# Fitting a minibinder to a mycobacterial oxidoreductase

Oily side chains favor burial, while charges and backbone groups need partners if they are to give up water. A binder must reconcile these demands on our target, a segment of an SDR family NAD(P)-dependent oxidoreductase from Mycobacteroides abscessus. All structures and binding verdicts here are computed, not measured.

Target: MRVNPSEPRLVVVTGAGSGIGRATAMRFAKRGAHVVVTDLDLDTAIETVDLILAMGRNASAVQLDVTDPAHWADVARYVSIEYGVPDVLVNNAGIALGGPFLKLTPADWDRLL

Starting minibinder: EEFRVHVFGEEDGEIVSWYRFFKDPEEAVEFMIEEFKNGADFIAVTDPDPSEEEEKKLLEKYKLFLKVFKR

Predicted starting complex, target first:
Amino acid sequence: MRVNPSEPRLVVVTGAGSGIGRATAMRFAKRGAHVVVTDLDLDTAIETVDLILAMGRNASAVQLDVTDPAHWADVARYVSIEYGVPDVLVNNAGIALGGPFLKLTPADWDRLL
Amino acid sequence: EEFRVHVFGEEDGEIVSWYRFFKDPEEAVEFMIEEFKNGADFIAVTDPDPSEEEEKKLLEKYKLFLKVFKR
């Protein structure tokens, strides 16, 4: 067992169902963090969690509409109770290209950002 | 420069923020982890040239993050 104080242990990533949000979540998970994967589209958030679990790491999916302050507050409360205070919050929501295609090409990523 | 990673933290009791531009998401995440080691706890990924309104909203989101999680 190891707890590295210089490494995050609990990370929340918004917009993590695709694109850089997904890549961010997977990278933090590779470092050993518990990652709360959030996205407006729960199905894509679940797909990211499945990828993380396939790596032998830990994650959970939570639907989150970051444009709804009450929903954001409820999700933040849920995370605090179930997992604790996040070490890092990555706010990436609102920049993903949505839809059934879950991987972005470099061109798609450039358009989004 | 393809996208901006804007990090927020506190230094000597004051809010500080700064950003870098990236084309490669993997390099961006390495930067995010390094900035966490330096005390950052809120990170925003944005277009390279966000509007003044978007910048104001980012600061407000950081203040909300502090209120909810770091009180």
């Amino acid at each position: 067992m190891r707890v590295n104080p210089s490494e995050p242990r609990l990370v929340v990533v918004t917009g993590a169902g695709s694109g850089i949000g997904r890549a961010t979540a997977m990278r933090f998970a590779k470092r050993g963090a518990h990652v709360v994967v959030t996205d407006l589209d729960l199905d894509t958030a679940i797909e990211t969690v499945d990828l993380i679990l396939a790596m032998g790491r830990n994650a959970s999916a939570v639907q989150l509409d970051v444009t709804d302050p009450a929903h954001w507050a409820d999700v933040a409360r849920y995370v605090s109770i179930e997992y604790g205070v996040p070490d890092v919050l990555v706010n990436n929501a609102g920049i993903a290209l949505g839809g059934p295609f879950l991987k972005l090409t470099p061109a798609d990523w450039d358009r989004l950002l | 420069e393809e996208f901006r990673v804007h990090v927020f933290g506190e230094e000597d009791g004051e809010i500080v923020s700064w950003y870098r531009f990236f084309k490669d998401p993997e390099e961006a995440v390495e930067f995010m982890i390094e900035e966490f080691k330096n005390g950052a706890d809120f990170i925003a990924v944005t277009d390279p040239d966000p509007s003044e309104e978007e910048e104001k909203k980012l600061l407000e989101k950081y203040k909300l993050f502090l209120k909810v999680f770091k009180r």

The 71-residue binder pairs strand 3 with the backbone of target L89 and N91. Helix 1 lies against target T24, R27 and F28, and helix 2 reaches target W72 and A76. Each variant modifies the running best, and only improvements carry forward. Residues are the binder's unless marked as the target's.

## V68→I

Problem: V68, on helix 2, only grazes target A76. Consider isoleucine. Does it raise, lower, or preserve binding?

Solution: It preserves predicted binding, so valine stays. Isoleucine rests against target A76, but that closer contact brings no clear benefit.

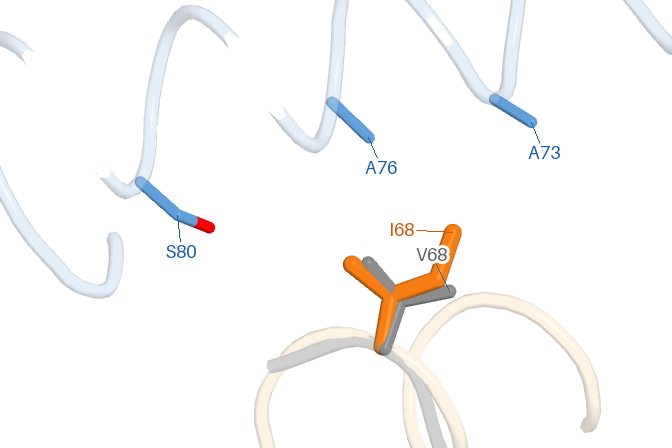
V68→I near target A73, A76 and S80, with the old side chain gray, the new orange and target residues blue. The close-ups each come from a single predicted structure, whose polar contacts are dashed; only those that persist from model to model count as bonds in the text.

## E2→Q/F3→I/F69→A

Problem: Loop residue E2 has no steady partner, F3 on strand 1 touches target I20, and F69 on helix 2 meets target W72, A76 and P86. Might this variant bind more poorly?

Solution: Yes, poorer binding is expected. The binder cannot be placed reliably. Losing two aromatic rings plausibly costs nonpolar contact, though no substitution can be singled out.

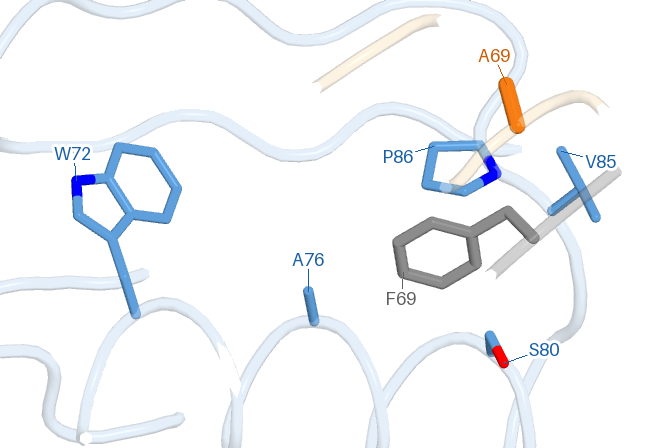
F69→A near target W72, A76 and P86.

## V68→L

Problem: V68 sits at the fringe of target A76. Does leucine render the binder less effective?

Solution: No, more effective in the prediction, and L68 is kept. It reaches target W72, A73, A76 and L113. Isoleucine is the same size, so leucine's branching farther from the backbone probably accounts for the fit.

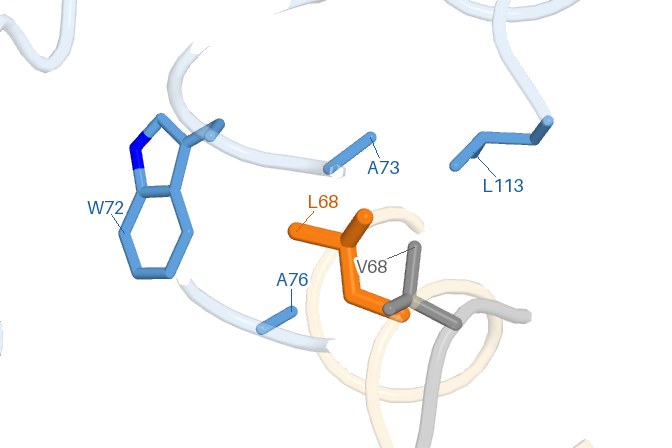
V68→L near target W72, A73, A76 and L113, with the old binder overlaid on the new pose.

## I43→A

Problem: I43, on strand 3, covers target V88 and V90 while its backbone pairs with target L89 and N91. Is alanine a help, a hindrance, or neither?

Solution: A predicted hindrance. The backbone hydrogen bonds survive, but the side-chain packing disappears and the binder shifts, suggesting that isoleucine's bulk helps seat this design.

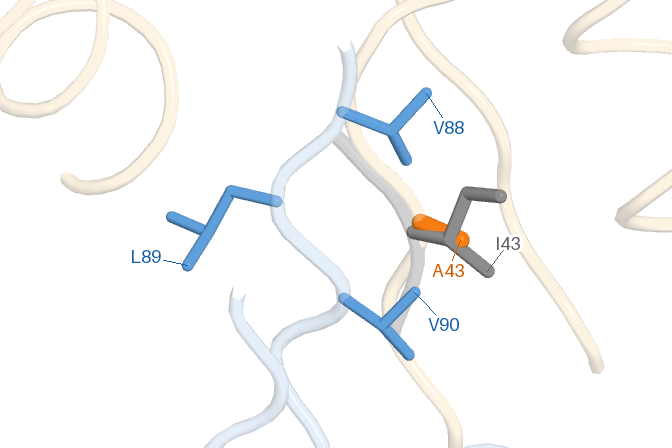
I43→A near target V88, L89 and V90.

## F3→L

Problem: F3 leans on target I20 from strand 1. Would swapping in leucine improve the running best?

Solution: No, a predicted setback. Leucine still touches target I20, while L68 loses target A73. The broader ring may position the binder better, though the contacts say little.

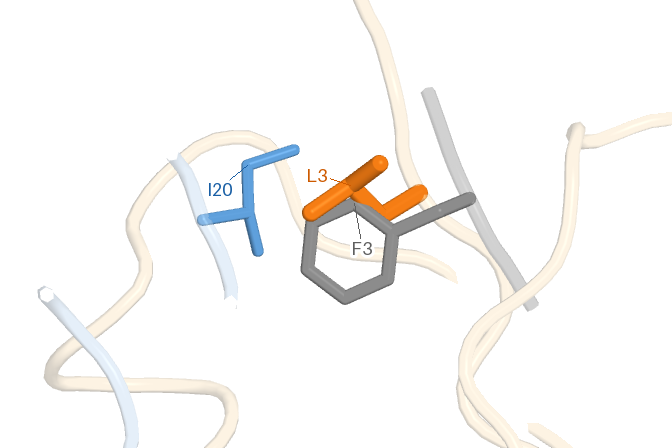
F3→L beside target I20.

## V29→T/F42→L

Problem: V29 on helix 1 touches target T24, R27 and F28, and F42 on strand 3 lies against target L89 and N91. What's the verdict on this pair?

Solution: Unfavorable: much weaker predicted binding, with no dependable arrangement of the complex. Burying a hydroxyl, removing a ring, or both could be responsible.

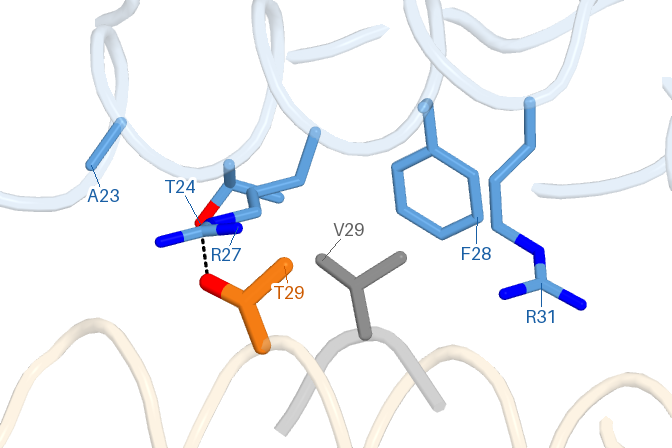
V29→T near target T24, R27 and F28.

## K61→N

Problem: K61, on helix 2, contacts target F101. Does asparagine raise, lower, or preserve binding?

Solution: It raises predicted binding, and N61 carries forward. Contact with target F101 remains, and M32 gains target V90. A shorter side chain without the positive charge may sit more comfortably beside the ring.

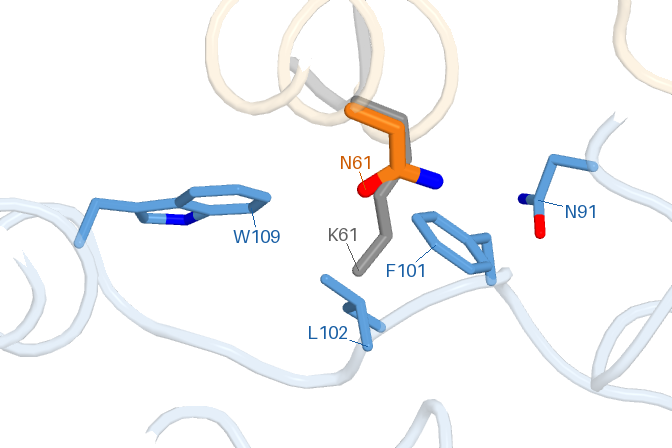
K61→N near target N91, F101 and W109.

## N61→L/F69→Y/K70→P

Problem: Along helix 2, N61 touches target F101, F69 meets target W72, A76, V79 and P86, and K70 touches target V85. Might this variant bind more poorly?

Solution: Yes, poorer binding is expected. L61 moves to target N91, Y69 hydrogen-bonds to the backbone of target A76 but leaves target W72 and V79, and P70 has no stable contact. Proline may also disturb the helix, but the effects are inseparable.

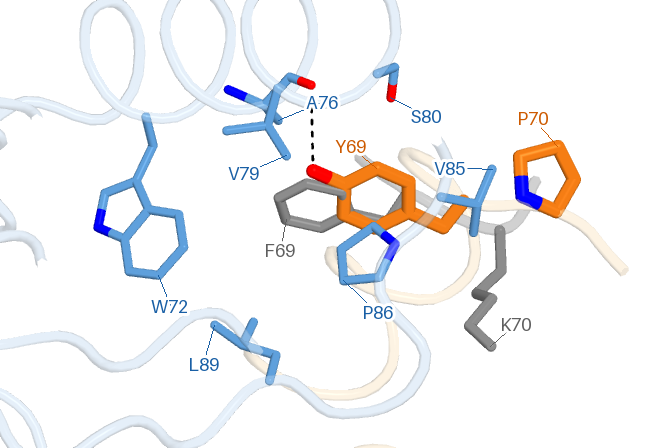
F69→Y/K70→P near target A76, V85 and P86.

## V29→A/K57→Q

Problem: V29 contacts target T24, R27 and F28, while K57 on helix 2 hydrogen-bonds to the backbone of target L104. Does this pair make the binder less effective?

Solution: No, it is modelled as more effective, and both are kept. A29 retains only target R27, Q57 settles against target F101 and L102, and K37 gains a salt bridge to target E7. The gains may outweigh the lost packing, with neither substitution isolated.

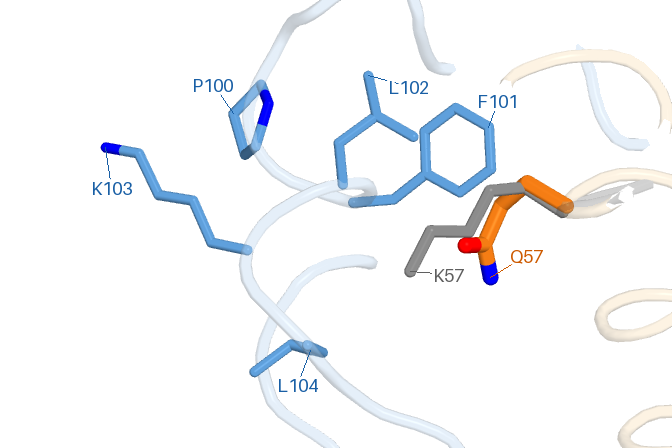
K57→Q near target F101, L102 and L104.

## F36→Y

Problem: F36, on helix 1, nestles among target N4, E7, P8, D87 and V88. Does tyrosine help, hinder, or neither?

Solution: Neither, really, in the prediction. Tyrosine keeps the same neighbors, and its hydroxyl apparently adds little here. The running best retains F36.

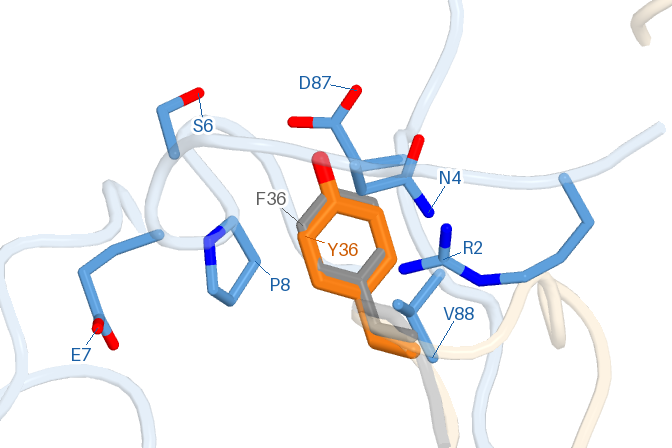
F36→Y near target E7, P8, D87 and V88.

## I43→V/F69→Y

Problem: I43 covers target V88 and V90, and F69 now touches target A76, V79 and P86. Would this variant improve on the running best?

Solution: No, a large predicted setback. V43 loses target V88, Y69 bonds to the backbone of target A76 but leaves target V79, and L68 loses target W72 and A76. Loosening two nonpolar patches together may explain the drop.

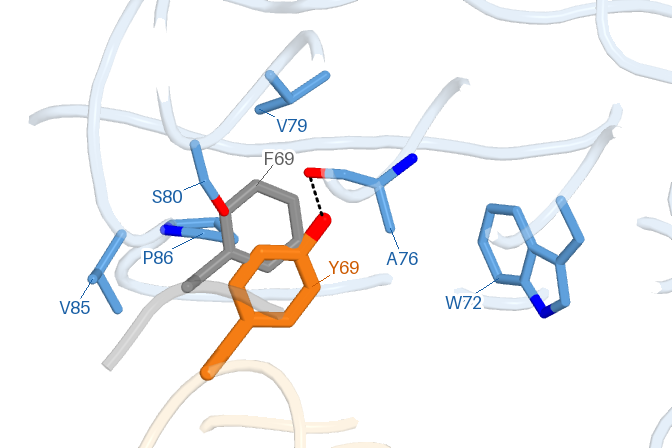
F69→Y near target A76, V79 and P86.

## D41→G/V45→M/K67→R

Problem: On strand 3, D41 forms a salt bridge with target R2, and V45 touches target I20 and N92. K67 on helix 2 pairs with target D110 and touches target L113. What's the verdict?

Solution: Unfavorable: weaker predicted binding. G41 loses the salt bridge, M45 keeps valine's partners, and R67 holds target D110 but loses target L113. Those losses, or glycine's flexibility within a strand, could contribute.

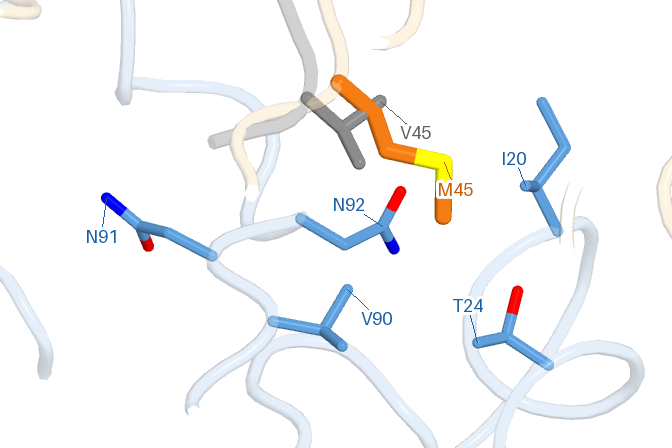
V45→M near target I20, N91 and N92.

## E26→D/F36→Y/I43→A

Problem: E26 on helix 1 forms a salt bridge with target R27, F36 sits by target P8 and D87, and I43 covers target V88 and V90. Does this combination raise, lower, or preserve binding?

Solution: It raises predicted binding, and all three carry forward. D26 touches target R27 without the bridge, Y36 hydrogen-bonds to target D87, and A43 keeps only its backbone pairing. Alone, I43→A hurts and F36→Y is neutral, so the substitutions appear interdependent. Perhaps the smaller residue lets the binder settle where tyrosine's hydroxyl finds a partner.

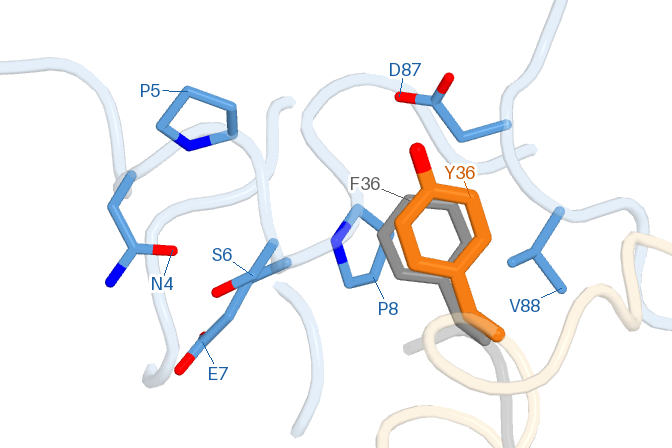
F36→Y near target P8, D87 and V88.

## E1→M/G9→R/T46→S

Problem: Loop residue E1 and G9 on strand 1 lack steady partners, while T46 on strand 3 brushes target I95. Might this variant bind more poorly?

Solution: No, similar binding is expected. R9 reaches target M1, but the binder's M1 stays free and S46 remains marginal. These positions seem peripheral.

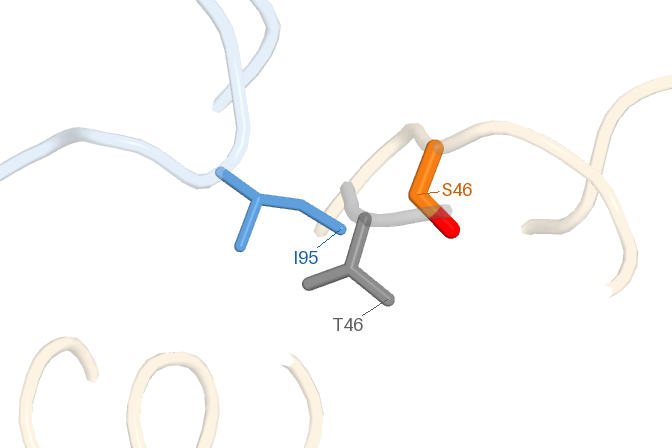
T46→S beside target I95.

## L64→F

Problem: L64, on helix 2, lies against target F101 and W109. Does phenylalanine render the binder less effective?

Solution: No, about equally effective as modelled, so leucine stays. The ring adds target P69, W72, L102, L104 and L112 but leaves target F101, while F69 loses target W72. Gains and losses may cancel.

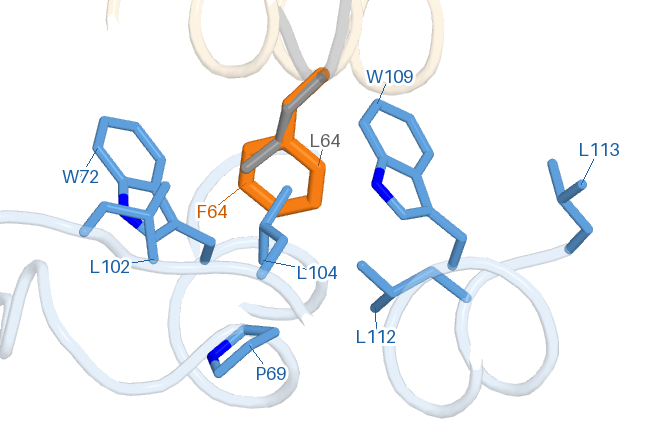
L64→F near target W72, L104 and W109.

## I33→V/N61→D/L64→M

Problem: I33 on helix 1 meets target P8, F28 and R31. N61 and L64 share target F101, and L64 also touches target W109. Is this trio a help, a hindrance, or neither?

Solution: Neither, by prediction. V33 and D61 keep their partners, while M64 retains only target W109. Enough packing apparently survives.

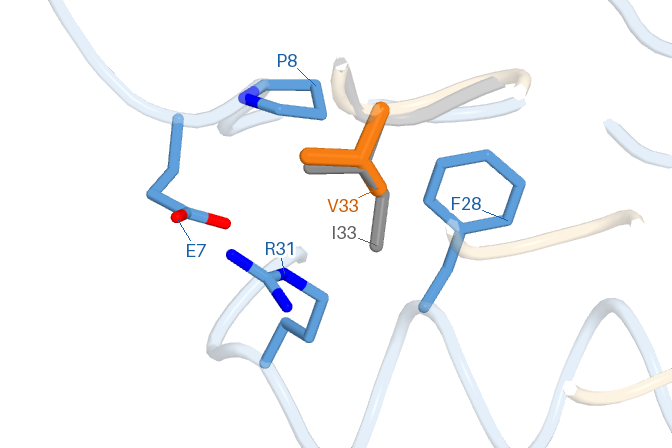
I33→V near target P8, F28 and R31.

## E1→M/T46→S/L64→F

Problem: E1 has no steady contact, T46 skims target I95, and L64 touches target F101 and W109. Would this variant be an improvement?

Solution: No, a lateral change in predicted binding. The binder's M1 stays free and S46 skims target A96. F64 trades its partners for others, including target W72, which F69 again loses. The two rings may compete for that surface.

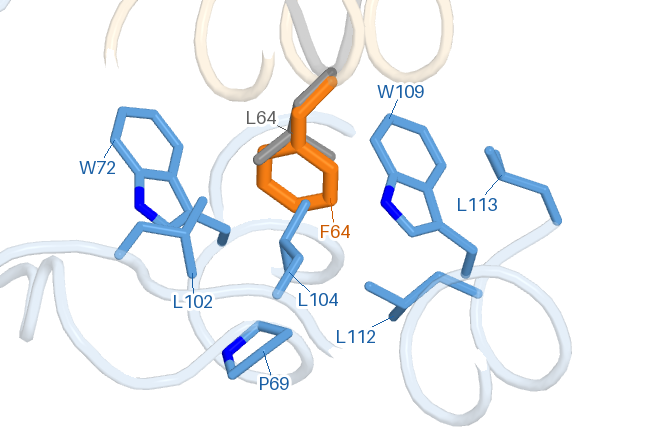
L64→F near target W72, L102 and L112.

## E30→K/Y36→Q/A44→K

Problem: E30 on helix 1 forms salt bridges with target R27 and R31, Y36 hydrogen-bonds to target D87, and A44 on strand 3 grazes target N91. What's the verdict?

Solution: Unfavorable: far weaker predicted binding. K30 puts positive charge beside target R27, Q36 loses target E7 and D87, and K44 lies against target N91. Repulsion and the missing ring are plausible causes, though neither is tested alone.

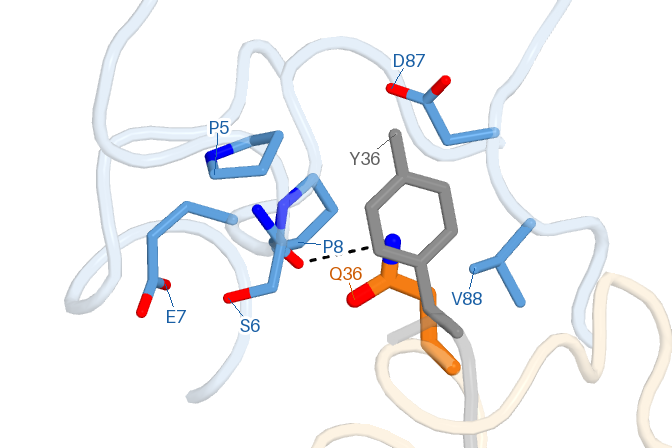
Y36→Q near target E7, P8 and D87.

## D26→E

Problem: D26 rests against target R27. Does restoring glutamate raise, lower, or preserve binding?

Solution: It preserves predicted binding, and D26 stays. Glutamate makes the same contact, suggesting that the acid's length matters little.

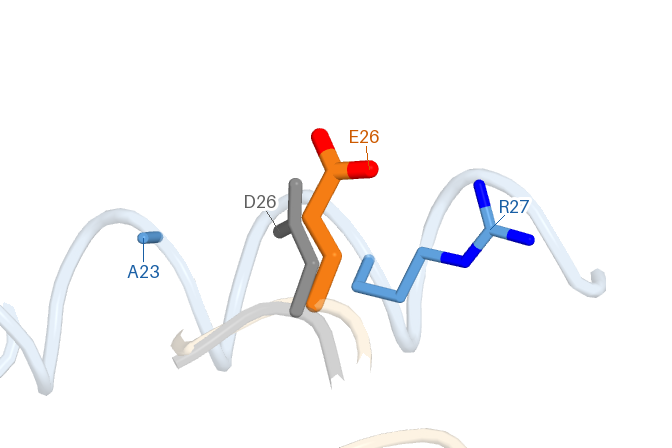
D26→E near target A23 and R27.

## What this target wants

The best design is the E26→D/F36→Y/I43→A variant, which also inherits V29→A/K57→Q/K61→N/V68→L. Its modelled interface is confident, and it is predicted to bind far better than the start.

Final minibinder: EEFRVHVFGEEDGEIVSWYRFFKDPDEAAEFMIEEYKNGADFAAVTDPDPSEEEEKQLLENYKLFLKLFKR

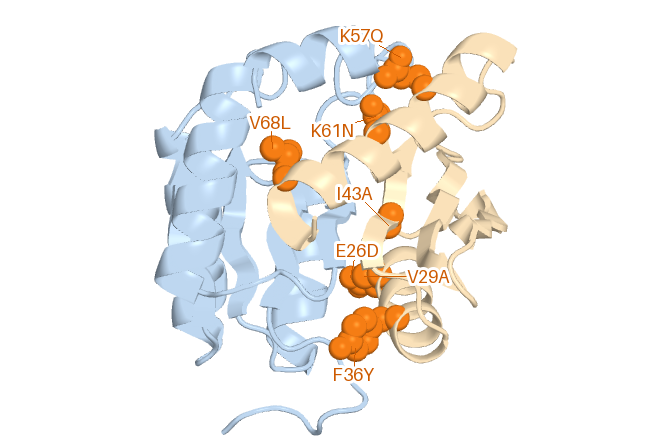
The final complex, with the target pale blue, the binder pale orange and substituted side chains as orange spheres.

The predictions favor a strand, at binder positions 41 to 45, that pairs with target L89 and N91 amid nonpolar packing. They prefer phenylalanine to leucine at position 3, against target I20, and leucine at 68, against target W72, A76 and L113. F42 and F69 also carry the interface: every variant replacing either fares worse, though always with other substitutions present.

Among polar residues, they favor asparagine over lysine at 61, an acid at 30 facing target R27 and R31, and Y36 bonded to target D87 in the company of A43. They argue against shrinking position 43 alone and, less certainly, against positive charge at 30, glycine in the paired strand or proline in helix 2. Extra contacts, as phenylalanine makes at 64, do not by themselves improve predicted binding.